# Reading an antibody interface on a C-type lysozyme inhibitor domain

The target is a C-type lysozyme inhibitor domain-containing protein from Sphingomonadales. Its site combines exposed loops with neighbouring strands, and the binder is an antibody Fv.

Target sequence: MLAGCSGTDTADTSSNNQAEAPPVAMPPPIVASHTYRCVGGDVIYVDFLKDELSINVRQGSSGPSARLTAPAPDSTYAGNGMTLTVSGKDIDVREPGKPSRKCARA

Starting design: VH: QVQLVQSGAEVKKPGASVKVSCKAFGYTFFSRAIHWVRQAPGQGLEWVGWIIPYNGKSNYAQKFQGRVTMTRDTSISTAYMELSRLRSDDTAVYYCARGYELFTGWGIWGQGTMVTVSS VL: DIQMTQSPSSVSASVGDRVTIACRASESIGKSLNWYQQRPGKAPQLLIYAASNLHSGVPSRFSGSGSGTDFTLTINSLQPEDFATYYCQQLFGAPFTFGGGTKLEIK

Structure prediction before any mutation:
């Protein structure tokens, strides 16, 4: 048997049938996704999560997603130096060393 | 249509507890934070706390820590606020309000529940 | 906690007048501010959200402005139904504090 083959072994795939995996925090579902166009041309993508305390933010279509959190529902989201405040159809985004950006929902 | 309907007025003695209910109508599942706000007679509005029905997480203003408990029963779309060790200065109308839906403010309020604390 | 200072505490005005109510936050809250109207014996009713957006059904004689720490509610051409108490509320962070209120009375 060549190394690694693979699938000949014991019924590992069937033993995948664990009754319970270790507790894993499931990410909250996304309840809305919006695209925002900022003064100056930047585009920000925001996913609003069902826990009302978290958003995913991506700057640009291929940028990495970052999770921002709020200490309470309906308040400002923050993470890793960025803040994001929802103002009607707009967002205000603040980062250290940059002027704040007003971005409108597309 | 969306509305919040609260339980009826309560009269309590100092040291007792009160539990106010807030039932949501107009959707099949409770989907937004519920905030509780009170107003003593002739006074302004005071925020008490919030509950997130999705996961039951809650938080309270400092002055109510240890005396208030917010719960919900998602099967009947109802949020609750229980205030214990009542004092005369807890006499107020207690409102529930539905939290900010992404692009609107707190546009949905219950009718209020008068809680009177007197000896 | 973010303190919300509302002024004036009361104002007397006549039908047709323009009235301005001010609200100041103790620290910057961006545009995270609501305005409410409350008539005696009734729950507060949302007028303005996010500093300047009219809630559905609110007449265009109401407007809100400001950002940061200084905010204004303006009522143009007062109507009889506008005599009520008005509250601002910050939603930047908990506790979600309210201003002390402004009672608008008929002169």
């Amino acid at each position: 048997m060549l190394a690694g083959c693979s699938g000949t072994d014991t019924a590992d795939t069937s033993s995948n049938n664990q009754a319970e995996a270790p507790p894993v925090a499931m990410p909250p579902p996304i309840v809305a996704s919006h695209t925002y166009r900022c003064v100056g041309g930047d585009v920000i993508y925001v996913d609003f999560l069902k826990d009302e305390l978290s958003i995913n933010v991506r700057q640009g279509s291929s940028g990495p997603s970052a999770r921002l959190t709020a200490p309470a529902p309906d308040s400002t989201y923050a993470g890793n130096g960025m803040t994001l405040t929802v103002s009607g159809k707009d967002i205000d985004v603040r980062e250290p060393g940059k002027p704040s950006r007003k971005c409108a929902r597309a | 249509q969306v509305q919040l309907v609260q339980s009826g007025a309560e009269v309590k003695k100092p040291g007792a507890s009160v539990k106010v209910s807030c039932k949501a109508f107009g959707y099949t599942f409770f989907s937004r934070a519920i905030h509780w706000v009170r107003q003593a007679p002739g006074q302004g509005l005071e925020w008490v706390g919030w509950i997130i029905p999705y996961n039951g997480k809650s938080n309270y203003a400092q002055k109510f820590q240890g005396r208030v408990t917010m719960t919900r029963d998602t099967s009947i779309s109802t949020a609750y606020m229980e205030l214990s060790r009542l004092r005369s200065d807890d006499t107020a109308v207690y409102y529930c309000a539905r939290g900010y839906e992404l692009f609107t403010g707190w546009g949905i309020w219950g009718q209020g529940t008068m809680v009177t604390v007197s000896s | 906690d973010i303190q919300m200072t509302q002024s004036p505490s009361s104002v007397s005005a006549s039908v047709g007048d323009r009235v301005t109510i001010a609200c100041r936050a103790s620290e910057s809250i961006g545009k995270s501010l609501n305005w409410y109207q409350q008539r005696p014996g009734k729950a507060p009713q949302l007028l303005i959200y996010a500093a300047s957006n009219l809630h559905s059904g609110v007449p265009s004689r109401f407007s809100g402005s400001g950002s940061g720490t200084d905010f204004t509610l303006t009522i143009n051409s007062l109507q009889p139904e506008d005599f009520a108490t008005y509250y601002c509320q910050q939603l930047f962070g908990a506790p979600f504090t309210f201003g002390g209120g402004t009672k608008l009375e008929i002169k």

All structures and outcomes here are computational predictions, judged at the interface, and none is a measurement. Numbering runs sequentially along each chain and follows no antibody scheme. Each design is built from and compared with the reference, the best design so far, which at first is the starting one.

## Heavy-chain contacts with the acidic loops

Would heavy-chain Ala33 to Leu with light-chain Asn53 to Ser hurt the binder's grip?

Prediction: Yes, it would weaken binding greatly. Heavy-chain Ala33 rests on target Pro73 and hydrogen-bonds through its backbone to target Glu52, while light-chain Asn53 only grazes target Gly88. The variant cannot be placed reliably. Leucine may crowd a snug spot, but neither mutation is tested alone.

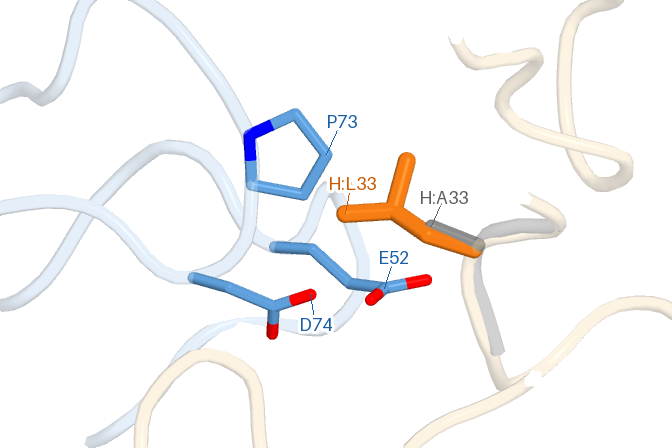
Heavy-chain Ala33 to Leu is overlaid near target Glu52, Pro73 and Asp74, with the old side chain gray, the new orange and target residues blue. Each close-up shows one of several predicted models, with close polar atoms joined by dashes; a bond that most other predictions lack is treated as absent in the text.

Can heavy-chain Tyr100 to Trp out-bind the reference?

Prediction: No, it ties, and the reference stays. Both rings lie against target Asp74 and Val86, with a backbone hydrogen bond to that aspartate. Tryptophan adds another bond to it, without apparent benefit.

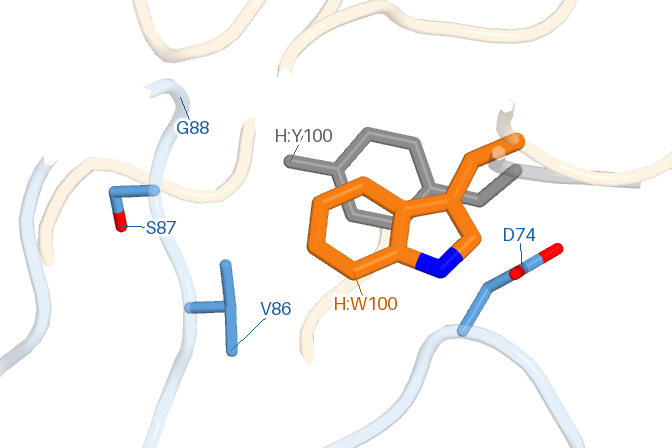
Heavy-chain Tyr100 to Trp is shown with target Asp74 and Val86.

Is there reason to worry that heavy-chain Arg32 to Asn might wreck binding?

Prediction: Yes, binding is expected to worsen. The arginine only brushes target Glu52, and the variant's pose is uncertain, so contacts explain little. Losing a positive charge beside an acidic loop may be the cost.

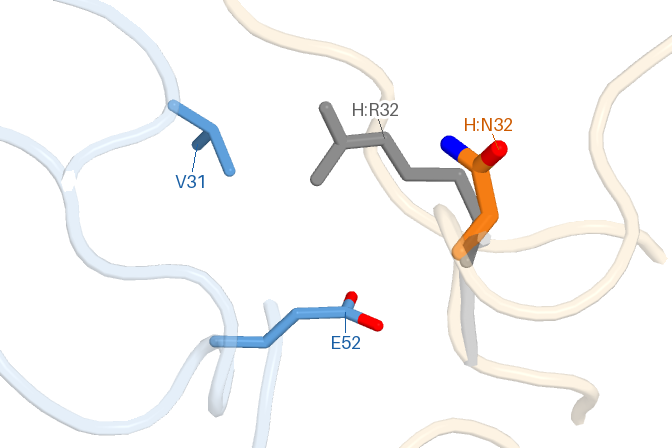
Heavy-chain Arg32 to Asn is overlaid near target Val31 and Glu52.

## Both chains around target Pro73 to Thr76

After heavy-chain Tyr54 to Lys, heavy-chain Gly99 to His and light-chain Phe92 to Ser, does the antibody bind more or less avidly?

Prediction: Far less avidly, it seems. In the reference, the tyrosine covers target Pro29, Lys50 and Asp51, the glycine skims target Asp74, and the phenylalanine leans on target Thr76, their backbones hydrogen-bonded. No dependable pose emerges. Lost aromatic surface or crowding by histidine could be responsible.

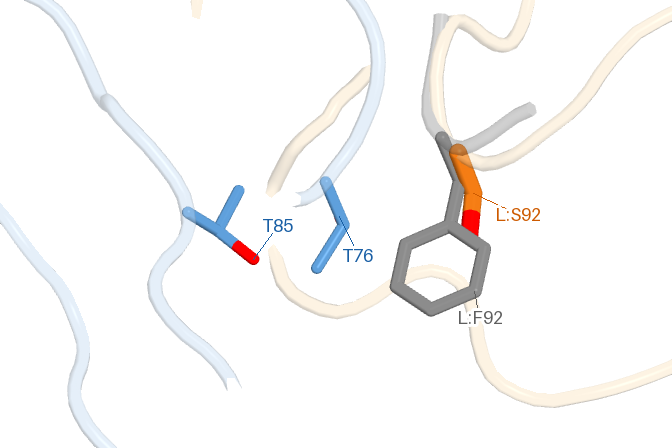
Light-chain Phe92 to Ser is overlaid near target Thr76 and Thr85.

Should the heavy-chain mutations Arg32 to His, His35 to Met and Trp106 to His go into affinity maturation?

Prediction: No, they seem to undermine binding severely. Heavy-chain His35 and Trp106 both hydrogen-bond to target Asp74. The new contacts are uncertain, but methionine cannot donate such a bond, a shorter histidine may not reach, and the arginine near target Glu52 is gone too.

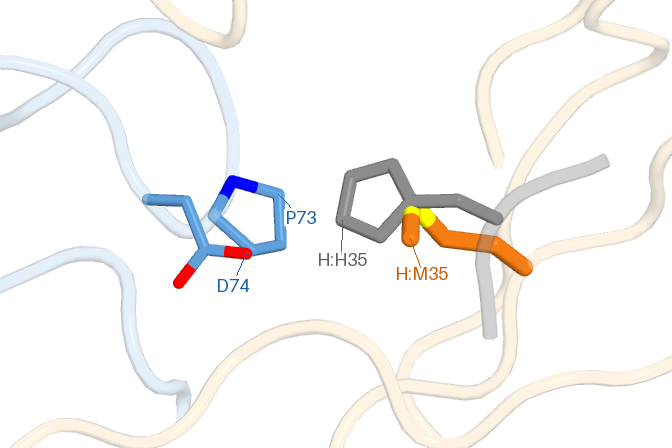
Heavy-chain His35 to Met is shown with target Pro73 and Asp74.

Would heavy-chain Arg32 to Asn with light-chain Leu91 to Phe loosen the binder's hold?

Prediction: Yes, it would weaken binding greatly. The arginine lightly touches target Glu52, as the leucine does target Asp74 and Ser75. The pair fares worse than the asparagine alone, suggesting that phenylalanine adds a cost in this background, though no trustworthy pose shows why.

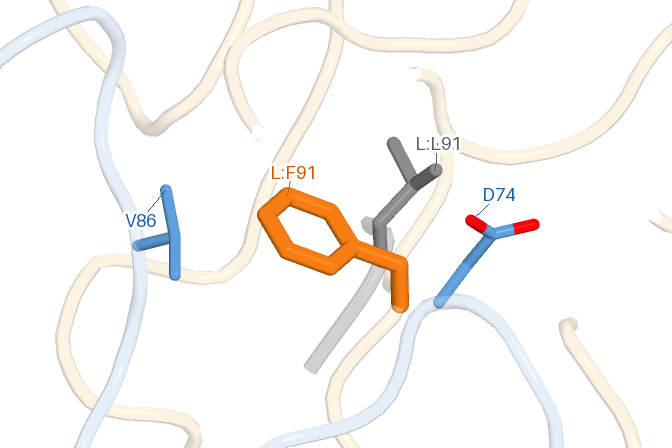
Light-chain Leu91 to Phe is shown with target Asp74 and Val86.

Can a design with heavy-chain Arg32 to Asn, Trp50 to Val and Trp106 to Lys out-bind the reference?

Prediction: No, it falls far short. Besides the already unfavorable asparagine, it removes the heavy-chain Trp50 ring from target Ala72 and Pro73 and replaces a hydrogen-bond partner of target Asp74. Its placement is unresolved, but these losses plausibly compound.

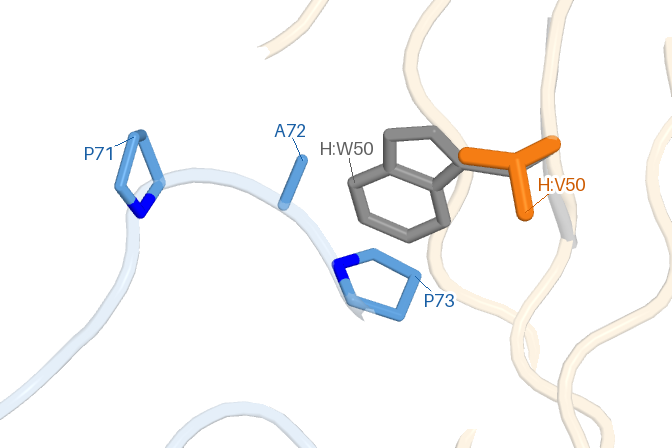
Heavy-chain Trp50 to Val is overlaid near target Pro71, Ala72 and Pro73.

Are heavy-chain Ala33 to Tyr and Tyr54 to Ile cause for concern?

Prediction: Yes, binding is expected to worsen sharply. A large ring replaces the methyl group against target Pro73, while the ring over target Pro29, Lys50 and Asp51 disappears. Crowding at heavy-chain position 33 would fit the earlier leucine result, though no firm pose confirms it.

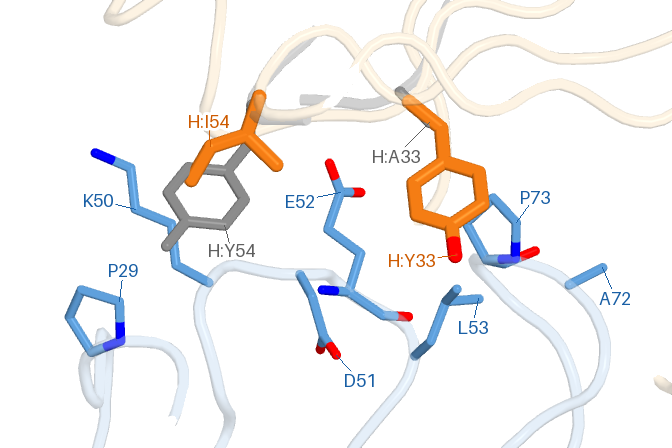
Heavy-chain Ala33 to Tyr and Tyr54 to Ile are overlaid near target Pro29, Lys50, Asp51, Glu52 and Pro73.

After heavy-chain Tyr100 to Trp, light-chain Leu91 to Tyr and light-chain Gly93 to Asn, is the target held more or less avidly?

Prediction: Less avidly, it seems. Both original light-chain residues graze target Ser75, and their larger replacements cannot be located with confidence. Because the tryptophan is neutral alone, suspicion falls on the light-chain pair or on the combination.

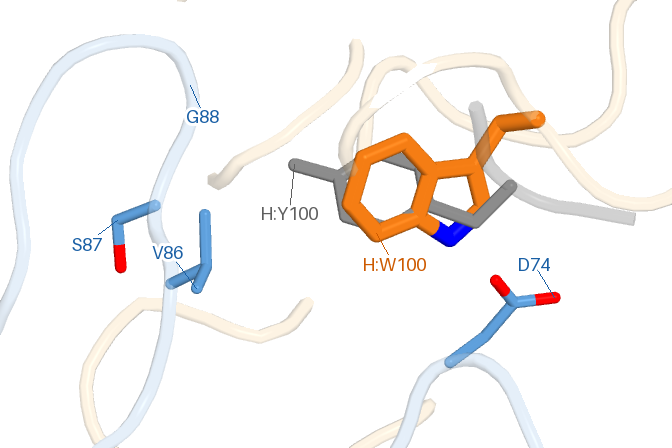
Heavy-chain Tyr100 to Trp is shown with target Asp74, Val86, Ser87 and Gly88.

Does light-chain Phe92 to Lys belong in an affinity-maturation round?

Prediction: It is optional, as binding seems unaffected. Lysine gives up the packing and backbone bond with target Thr76, only skimming that residue and target Ser75. Elsewhere, heavy-chain Tyr54 gains target Pro28 and light-chain Phe96 loses target Asp74. The ring appears dispensable, but the reference stays.

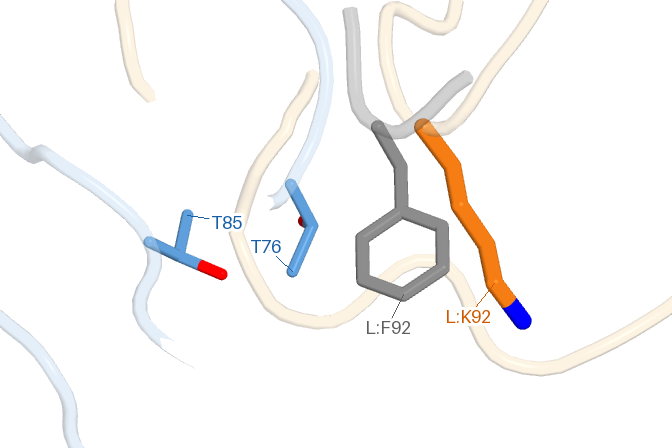
Light-chain Phe92 to Lys is shown with target Thr76 and Thr85.

## The loops and the adjoining strands

Would heavy-chain Arg32 to Ser with light-chain Ala50 to Asn hurt the grip?

Prediction: Yes, it would weaken binding greatly. Serine removes the charge near target Glu52, and asparagine puts a larger polar group where alanine meets target Ser87. With no reliable pose and neither tested alone, their effects cannot be separated.

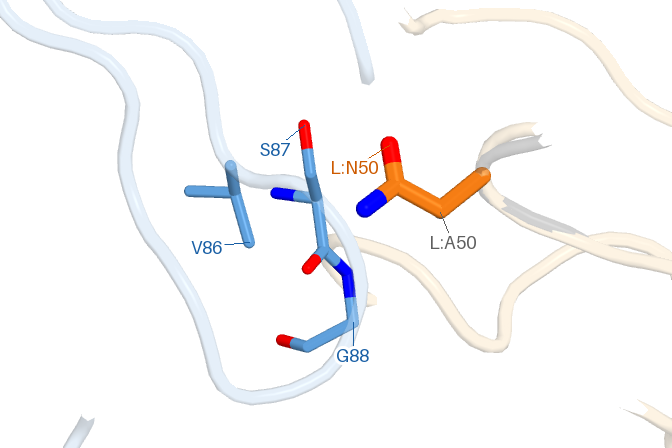
Light-chain Ala50 to Asn is overlaid near target Val86, Ser87 and Gly88.

Can heavy-chain Trp50 to Leu plus heavy-chain Ile52 to Phe out-bind the reference?

Prediction: No, the design falls far short. The tryptophan lies against target Ala72 and Pro73, and the isoleucine against target Leu53 and Pro73. The new arrangement is uncertain, but both replacements remain hydrophobic, which suggests that shape matters around this proline.

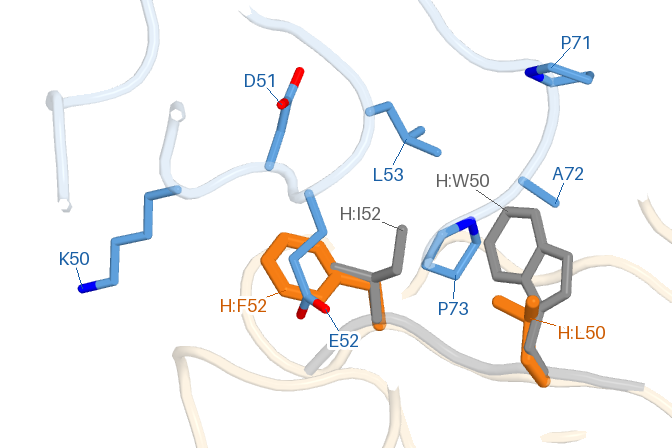
Heavy-chain Trp50 to Leu and Ile52 to Phe are overlaid near target Leu53, Ala72 and Pro73.

Should a designer worry about heavy-chain Arg32 to Pro with light-chain Phe92 to Lys?

Prediction: Yes, binding is expected to worsen sharply. The fate of the contacts with target Glu52 and Thr76 is unclear. Since the lysine is tolerated alone, proline is the likelier cause: it removes a charge and may distort the loop carrying heavy-chain Ala33.

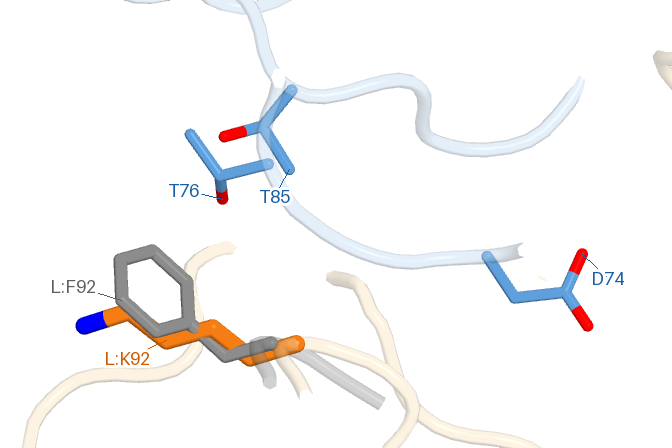
Light-chain Phe92 to Lys is shown with target Asp74, Thr76 and Thr85.

After heavy-chain Phe103 to Gly and light-chain Lys31 to Ile, does the antibody bind more or less avidly?

Prediction: Far more avidly, it seems, and this design becomes the reference. The phenylalanine rests against target His34, Gly88, Lys89 and Arg105, whereas glycine forms a backbone-to-backbone hydrogen bond with target Gly88. The lysine hardly reaches target Ser87 and Lys102, whereas isoleucine settles against target Thr85 and Asp92.

The pose also shifts. Heavy-chain Leu102 meets target Val86, and light-chain Ser32 and Asn53 hydrogen-bond to target Thr76 and Ser87, respectively. Heavy-chain Tyr100 and light-chain Phe96 lose packing against target Asp74, as does light-chain Tyr49 against target Gly88. Shedding a bulky ring and a possibly repulsive charge may allow a closer fit, but neither mutation can take sole credit.

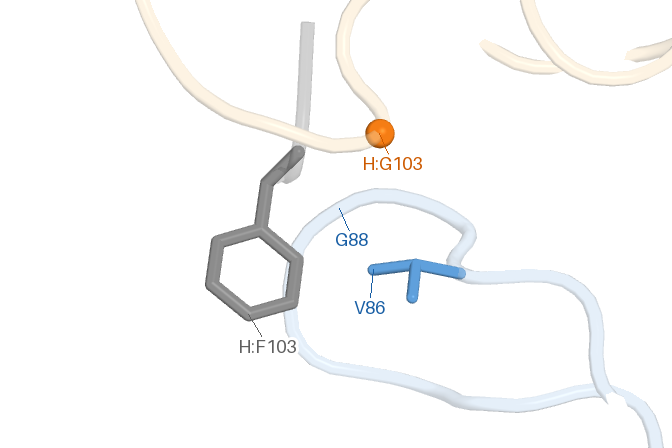
Heavy-chain Phe103 to Gly is shown near target Val86 and Gly88, with the earlier binder overlaid.

## Around target Glu52 and Ser75

Should heavy-chain Ser31 to Glu go into affinity maturation?

Prediction: It is optional, since binding seems unaffected, and the reference stays. Either side chain makes only glancing contact with target Glu52, which may be why the added negative charge is tolerated.

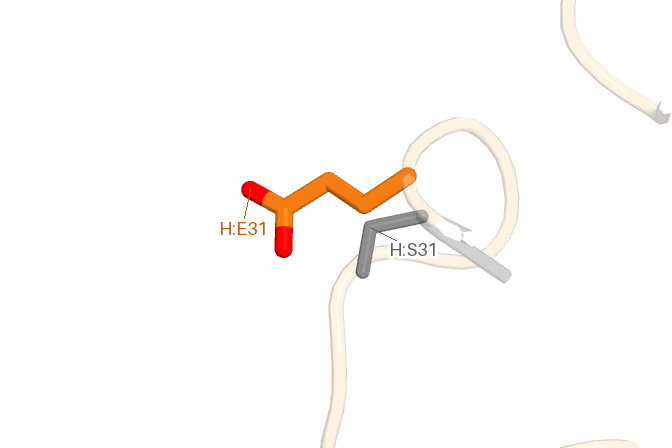
Heavy-chain Ser31 to Glu is shown in overlay, with no target residue close enough to draw.

Would heavy-chain Ile52 to Leu hurt the binder's grip?

Prediction: No, it would improve it, making this the reference. Isoleucine contacts target Glu52, Leu53 and Pro73, while leucine lies against target Asp51 and Glu52. Light-chain Leu91 gains packing against target Asp74, and the backbones of light-chain Leu91 and Phe92 bond to target Ser75. Moving the side chain's branch point may let both chains seat better.

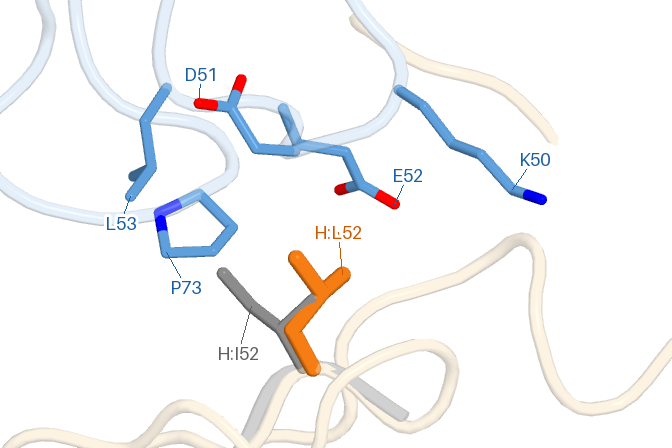
Heavy-chain Ile52 to Leu is shown with target Asp51, Glu52, Leu53 and Pro73.

Can heavy-chain Ser31 to Glu, light-chain Leu91 to Phe and light-chain Phe96 to Leu together out-bind the reference?

Prediction: Yes, they can, and all three are kept. The glutamate still only brushes target Glu52. Light-chain Phe91 retains the contact with target Asp74 and a backbone bond with target Thr76, and adds packing against target Ser75 and Thr85, although light-chain positions 91 and 92 lose their bonds to that serine. Light-chain Leu96 merely skims target Pro73 and Ser75, where phenylalanine presses on target Ala72 and Ser75.

The smaller leucine may make room for the new ring. The mutations are not separated here, but light-chain Phe91 also appears in a much poorer design, so its value probably depends on context.

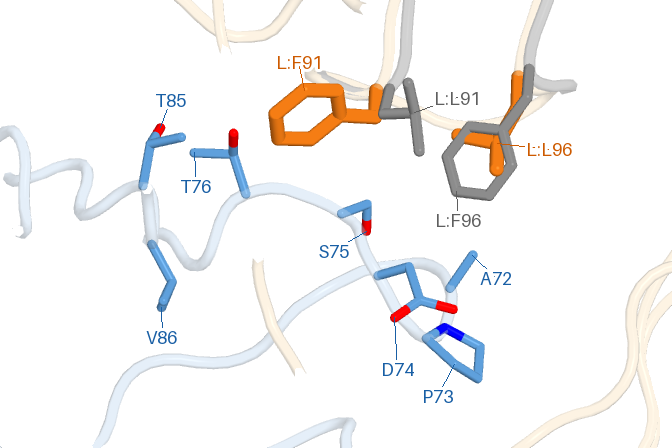
Light-chain Leu91 to Phe and Phe96 to Leu are shown with target Ala72 through Thr76, Thr85 and Val86.

## The whole interface

This last design is the best overall, with far better predicted binding than the start. It carries heavy-chain Ser31 to Glu, Ile52 to Leu and Phe103 to Gly, plus light-chain Lys31 to Ile, Leu91 to Phe and Phe96 to Leu.

Final design: VH: QVQLVQSGAEVKKPGASVKVSCKAFGYTFFERAIHWVRQAPGQGLEWVGWILPYNGKSNYAQKFQGRVTMTRDTSISTAYMELSRLRSDDTAVYYCARGYELGTGWGIWGQGTMVTVSS VL: DIQMTQSPSSVSASVGDRVTIACRASESIGISLNWYQQRPGKAPQLLIYAASNLHSGVPSRFSGSGSGTDFTLTINSLQPEDFATYYCQQFFGAPLTFGGGTKLEIK

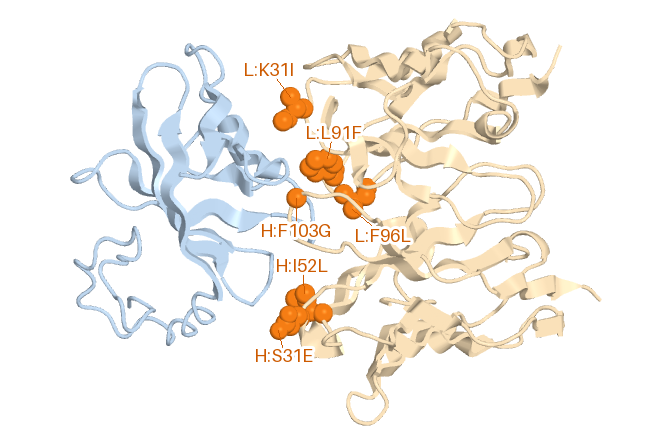
The final complex shows the target in pale blue, the binder in pale orange and side chains that differ from the start as orange spheres.

At the acidic loops, the predictions favor positive charge and hydrogen-bond donors. In the final model, heavy-chain Arg32 forms salt bridges with target Glu52 and Asp74, and heavy-chain His35 and Trp106 bond to the same aspartate. Around target Pro73, they favor a small heavy-chain Ala33, a broad heavy-chain Trp50 and leucine at heavy-chain position 52, with heavy-chain Tyr54 covering target Lys50 and Asp51.

Along the strands, they favor heavy-chain Gly103 bonded to the backbone of target Gly88, together with a hydrophobic light-chain Ile31 on target Thr85. Heavy-chain Leu102 supplies packing, light-chain Ser32 and Asn53 supply hydrogen bonds, and an aromatic light-chain Phe91 fares well in the company of the smaller light-chain Leu96.

Heavy-chain positions 31 and 100 and light-chain position 92 tolerate the single mutations tried. The predictions disfavor replacing heavy-chain Arg32 and, on the evidence of combined mutations only, enlarging heavy-chain Ala33, shrinking heavy-chain Trp50 or replacing the donors around target Asp74.